An arginine stands out from one helix of our target, offering a binder both a charged tip to pair with and a long stem to lean against. The target is the 2-MHQ and catechol-resistance regulon repressor, a MarR family transcriptional regulator from Thermodesulfobacteriota.

Here is its sequence: MRKQPEKSQRQALNLYVKLMRATNRVTGDIHRHLAADKLTHSQFAVLEALYHLGPLSQGELGAKILRSNANLTTVVDSLEKKDLVRRMRAPEDRRRVTVTLTDAGEKLIGRVFPRHAKIVEHEFSVLSADEQEQLATLLKKLGKGK

And here is our starting minibinder, 69 residues long: HTDEEILYMWMEDLTREIQGSQRRIDKYKELRKHAGGEDYDFYTEMIRENKGFKQDFINQYKFAESLLQ

Predicted complex (target, then binder):
């Protein structure tokens, strides 16, 4: 940077750039592998969330998806057209709509997720197990804002 | 690395990512011309997704560029 900001500001900006570079690098290969299963990144993220967490409203899905540059309604519509999810009104509140996996959706994500997990493991293998644990602790602290 | 050196490295990464996103957009547009049914829909979805990635990388590039001023 051409300005002479305070040391703490320079450190934070440098960290931000490194975080963005690392994020972009790590996610690149993951996107490629999802295309082999004819899934977009956003479609996979919805299926993964439902697989691990069970039925969720669209609001809850929005909060759980790590990266969203797509209209969530459009993504859920696409998955429903493929018969991978279904929308249902919650019994306790008819205005609340949840999204659930169909049997086909559960079978698909159950097949795809193990491959995805191996790819994620490989992407982090440049770090030792201890380094991964340290990074996870720091990222948890950063993500909570405390 | 110096602050400017890190920014130039990031901008080089982003240039490659923008170009890669565009190549995938062009690839899926070409594949879609010869596709029907579920394949057509999938290629359409991939074009949309890669346009989003491209725009995100462009936004990051503009931000990195602004930090060099």

Every structure and binding effect that follows is computed, and none is measured in a laboratory.

That arginine is the target's R21. The binder's first helix lies against it and the nearby V17 and M20, while the second reaches the target's loop from K38 to T40 and the helical residues K81 and K82. We compare each candidate with the running best, which is initially the starting design.

The short version for E49Y: likely far worse binding. The binder's E49, on the second helix, rests against the target's T40 and H41 and hydrogen-bonds to the H41 backbone. The tyrosine variant cannot be placed on the target with confidence, so we can only suspect that the bulky ring fits poorly. We keep the glutamate.

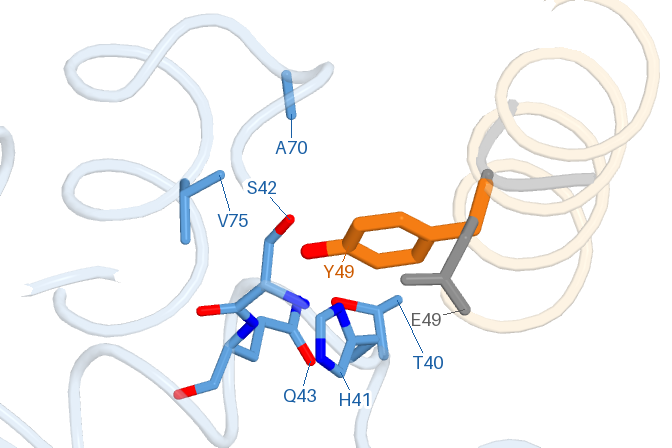
E49Y is laid onto the earlier design's pose, with the old side chain gray, the new one orange, and target residues including T40, H41 and S42 blue. Each close-up shows one of several predicted models, with close polar atoms joined by dashes; the discussion ignores those that don't recur across predictions.

The F42I variant shows essentially unchanged predicted binding. On the second helix, phenylalanine covers the target's K38 and L39, whereas isoleucine reaches only K38. The binder's M46 shifts from the target's T40 to K38 and L39, which may compensate. The starting design remains the running best.

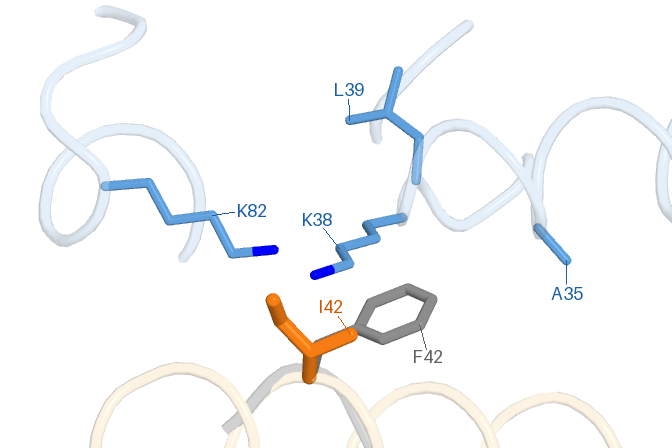
F42I appears beside the target's A35, K38, L39 and K82.

Note that D3L is expected to strengthen the complex greatly. Near the beginning of the first helix, aspartate only grazes the target's R10, while leucine settles against R10 and L13, plausibly burying nonpolar surface. Nearby, the binder's H1 gains a backbone hydrogen bond to the target's N14, its E4 a salt bridge to R10, and its I6 contact with K18. We carry D3L forward.

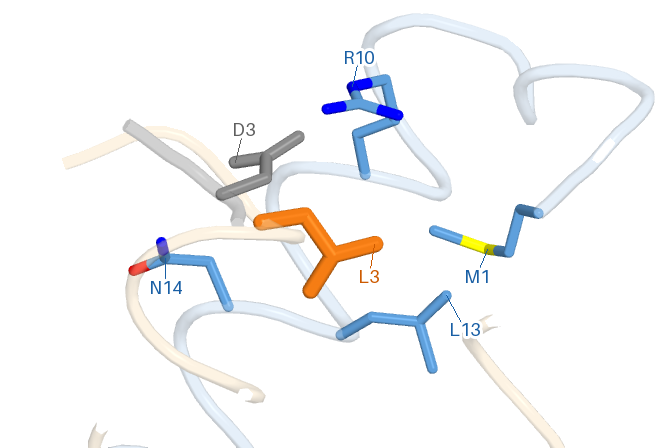
D3L is shown with the target's M1, R10, L13 and N14.

For L68A, the short version is likely no change. At the far end of the second helix, a hydrogen bond between the leucine backbone and that of the target's M1 disappears, and alanine finds no lasting partner. Such a link between chain ends probably contributes little. L68 stays.

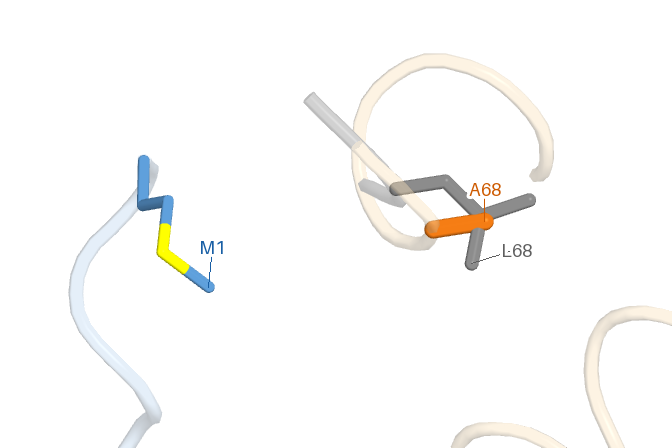
L68A is drawn with the target's M1.

The E49Y variant, now made on the design carrying L3, shows much poorer predicted binding. Tyrosine still touches the target's H41 but gives up T40 and the hydrogen bond to the H41 backbone. The binder's E45 also loses its salt bridge to the target's K82. The ring seems to disrupt a polar arrangement that suits glutamate, so we set it aside.

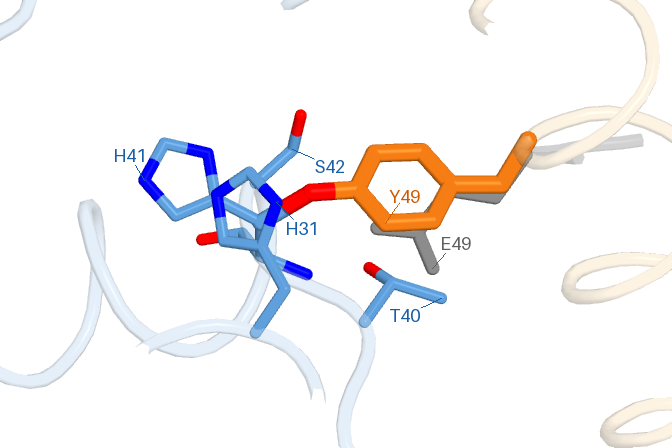
E49Y sits among the target's H31, T40, H41 and S42.

We can expect L3V to weaken the complex. Valine keeps contact with the target's R10 but falls short of L13, and the neighbouring contacts that arrived with leucine vanish. Being nonpolar is apparently not enough here, and reach seems to matter as well. Leucine stays in the running best.

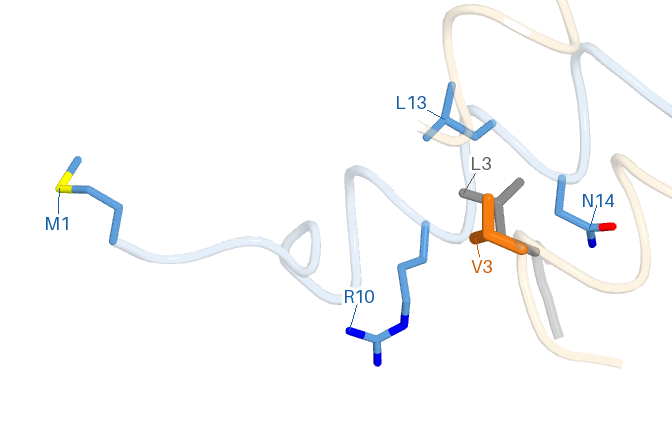
L3V appears with the target's R10, L13 and N14.

In short, I6E likely means better binding. On the first helix, isoleucine lies against the target's V17, K18 and R21. Glutamate preserves packing with V17 and K18 and forms salt bridges to K18 and R21. Its stem presumably does some of isoleucine's work while its tip answers the positive charges. I6E joins D3L in the running best.

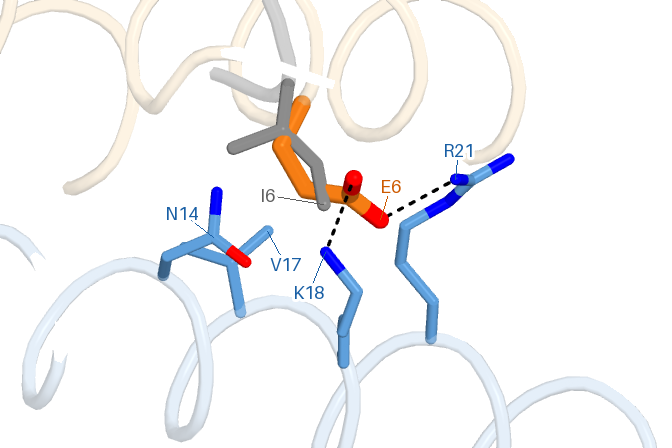
I6E faces the target's N14, V17, K18 and R21.

The D41M candidate shows about the same modelled binding. This second-helix position trades a salt bridge with the target's K81 for methionine packing against K82. The exchange may be roughly even, and we retain aspartate.

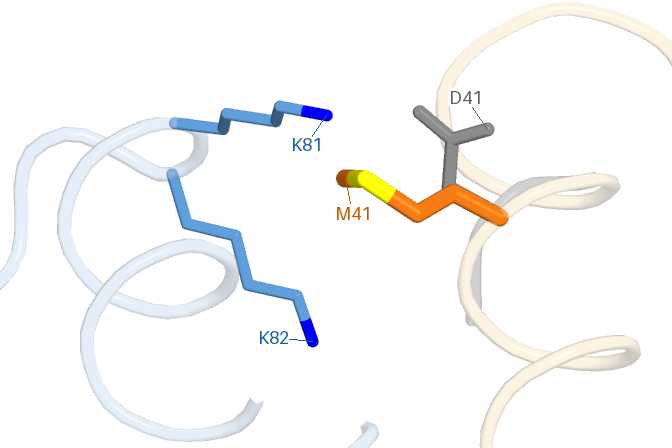
D41M is pictured beside the target's K81 and K82.

Notice that F53Y is expected to leave the complex much as it is. Phenylalanine, on the second helix, leans on the target's H41, and tyrosine hydrogen-bonds to it instead. That bond may only repay the cost of taking the hydroxyl out of water. We keep F53.

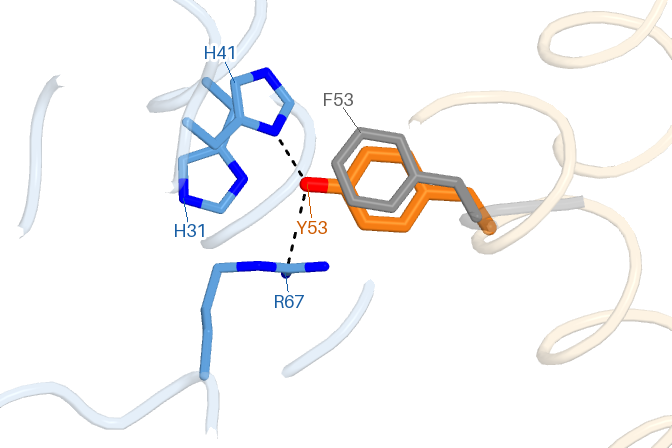
F53Y is shown among the target's H31, H41 and R67.

The short version for D13E: likely no change in binding. From the middle of the first helix, either acid forms a salt bridge with the target's R21. Aspartate already reaches its partner, so extra length seems to add nothing, and D13 remains.

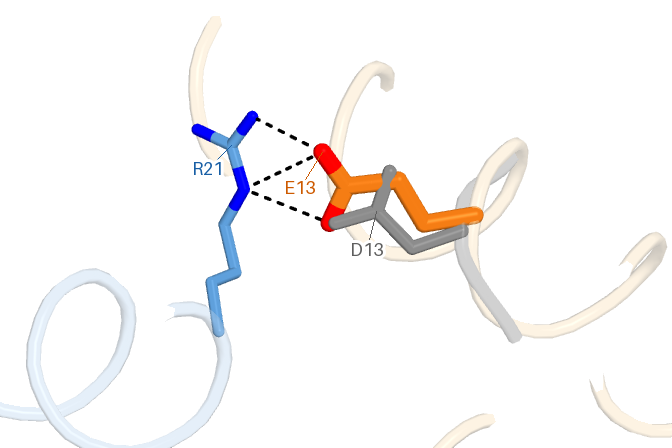
D13E appears next to the target's R21.

The M9E variant shows similar computed binding to the running best. On the first helix, methionine only brushes the target's R21, and glutamate makes a salt bridge to it. With the binder's E6 and D13 already pairing with that arginine, another acid may have little to offer. We leave this replacement behind.

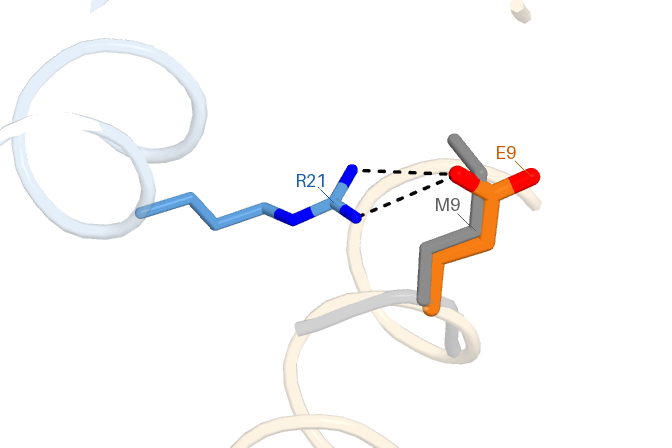
M9E is drawn alongside the target's R21.

F42W is expected to leave the strength of the complex unchanged. Tryptophan covers the same target residues as phenylalanine now does, A35, K38 and L39, while the binder's M46 loses the target's T40 and its E49 loses a hydrogen bond to the S42 backbone. Taken with isoleucine, this suggests tolerance for nonpolar side chains of different sizes. F42 stays.

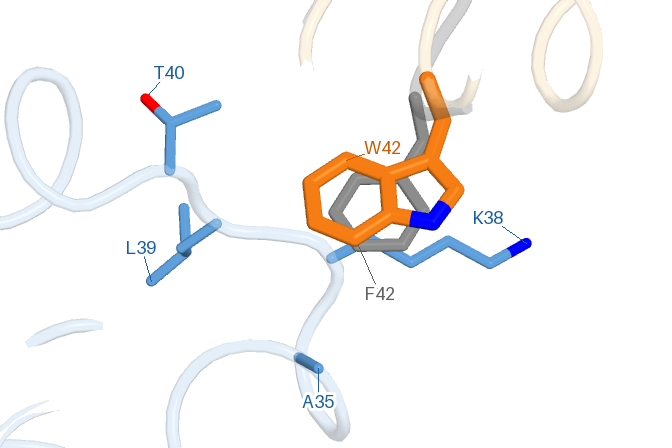
F42W lies by the target's A35, K38, L39 and T40.

Briefly, W10F likely makes no difference to binding. Both rings reach from the first helix to the target's V17, M20 and R21, so the smaller one appears sufficient for this patch. The running best keeps its tryptophan.

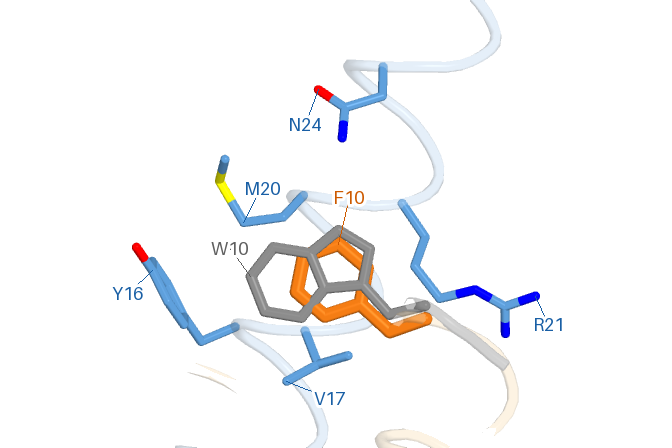
W10F is shown with target residues including V17, M20 and R21.

The E17Y variant shows better predicted binding. Farther along the first helix, glutamate hardly meets the target's N24, whereas tyrosine packs against it. A broad ring plausibly covers this neutral amide better than an acid does. A close approach between like charges, the binder's R24 and the target's R32, also disappears, but it does so in neutral candidates too. We carry E17Y forward with D3L/I6E.

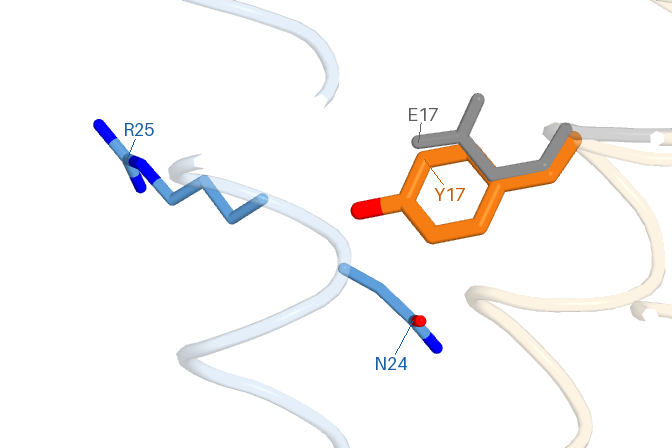
E17Y appears beside the target's N24 and R25.

Note that M9L is expected to leave the complex about as strong. Leucine rests more fully on the target's R21 than methionine does, yet the added contact brings no evident benefit. As with glutamate here, that arginine may already be well served. M9 remains.

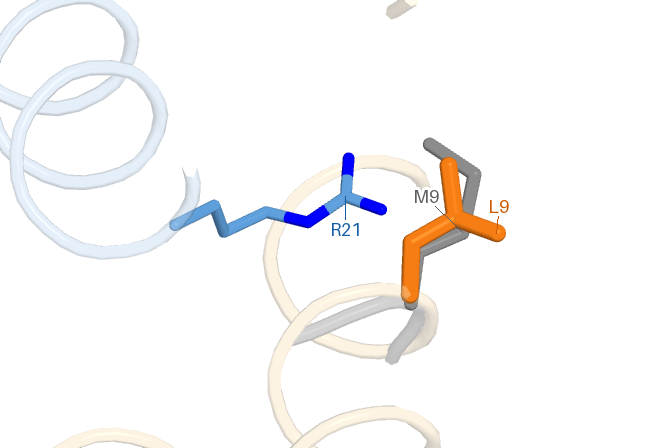
M9L is pictured with the target's R21.

For H1Q, the short answer is likely no change. The histidine at the binder's tip makes a backbone hydrogen bond to the target's N14, which glutamine only skims. Chain ends are often mobile, so that bond may be worth little. We retain histidine.

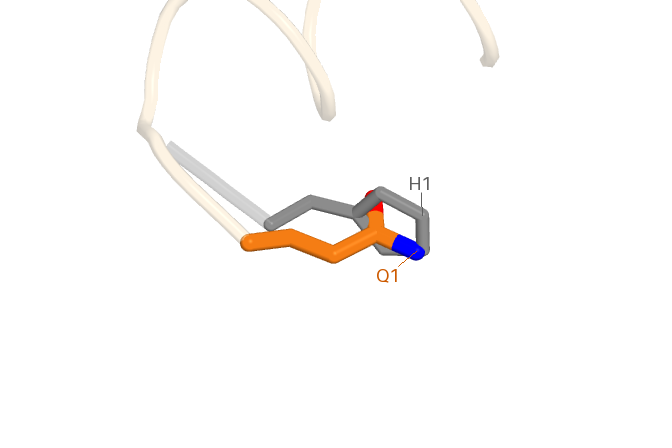
H1Q is shown with no target residue close enough to draw.

The F63I candidate shows unchanged binding in the prediction. Late in the second helix, phenylalanine sits against the target's Y16, and isoleucine scarcely reaches it. This meeting of rings therefore looks dispensable, though the running best keeps F63.

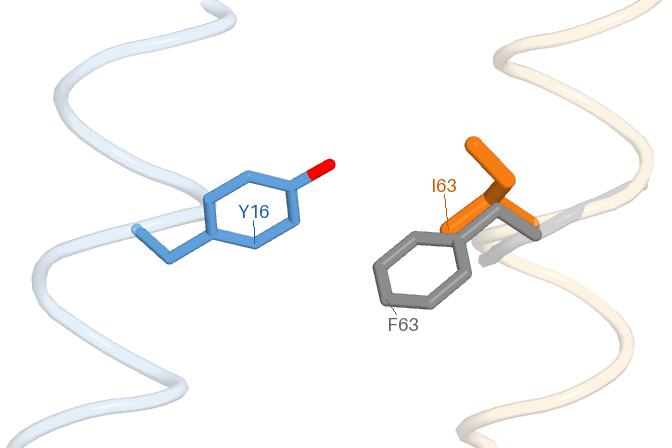
F63I is drawn near the target's Y16.

We can expect D41E to leave the complex essentially unchanged. Glutamate maintains aspartate's salt bridge to the target's K81 and adds packing against it. Since methionine fares similarly, the position appears permissive, and D41 stays.

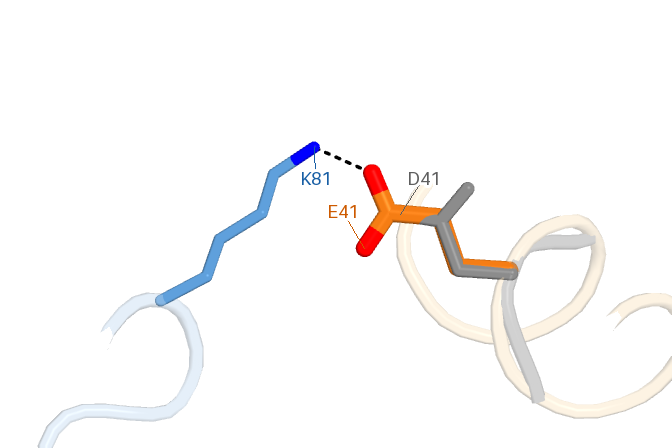
D41E appears with the target's K81.

Our best design overall is D3L/I6E/E17Y, with a confidently modelled interface and far better predicted binding than the start.

Here is its sequence: HTLEEELYMWMEDLTRYIQGSQRRIDKYKELRKHAGGEDYDFYTEMIRENKGFKQDFINQYKFAESLLQ

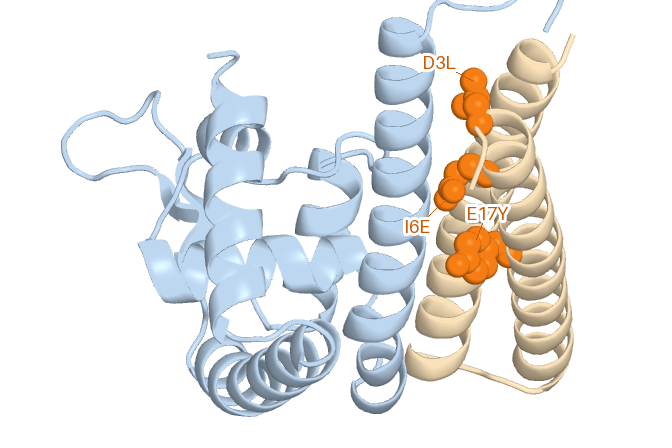
The whole final complex shows the target in pale blue and the binder in pale orange, with side chains that differ from the start as orange spheres.

So what does this target want from a binder? Along the first helix, the predictions favor a leucine at position 3, long enough to span the target's R10 and L13, a glutamate at 6 to pair with its K18 and R21, and a tyrosine at 17 against its N24. Between them, either tryptophan or phenylalanine serves at binder position 10, and either acid at 13.

On the second helix, they favor keeping glutamate at 49, where it meets the backbone of the target's H41. The binder's E45 also makes polar contacts, with the target's Q43, S78 and K82, although no candidate tests it directly. Binder positions 1, 9, 41, 42, 53, 63 and 68 tolerate the replacements tried, a reminder that a new contact need not improve predicted binding.

The choices to avoid are tyrosine at 49, above all, and a short side chain such as aspartate or valine at 3.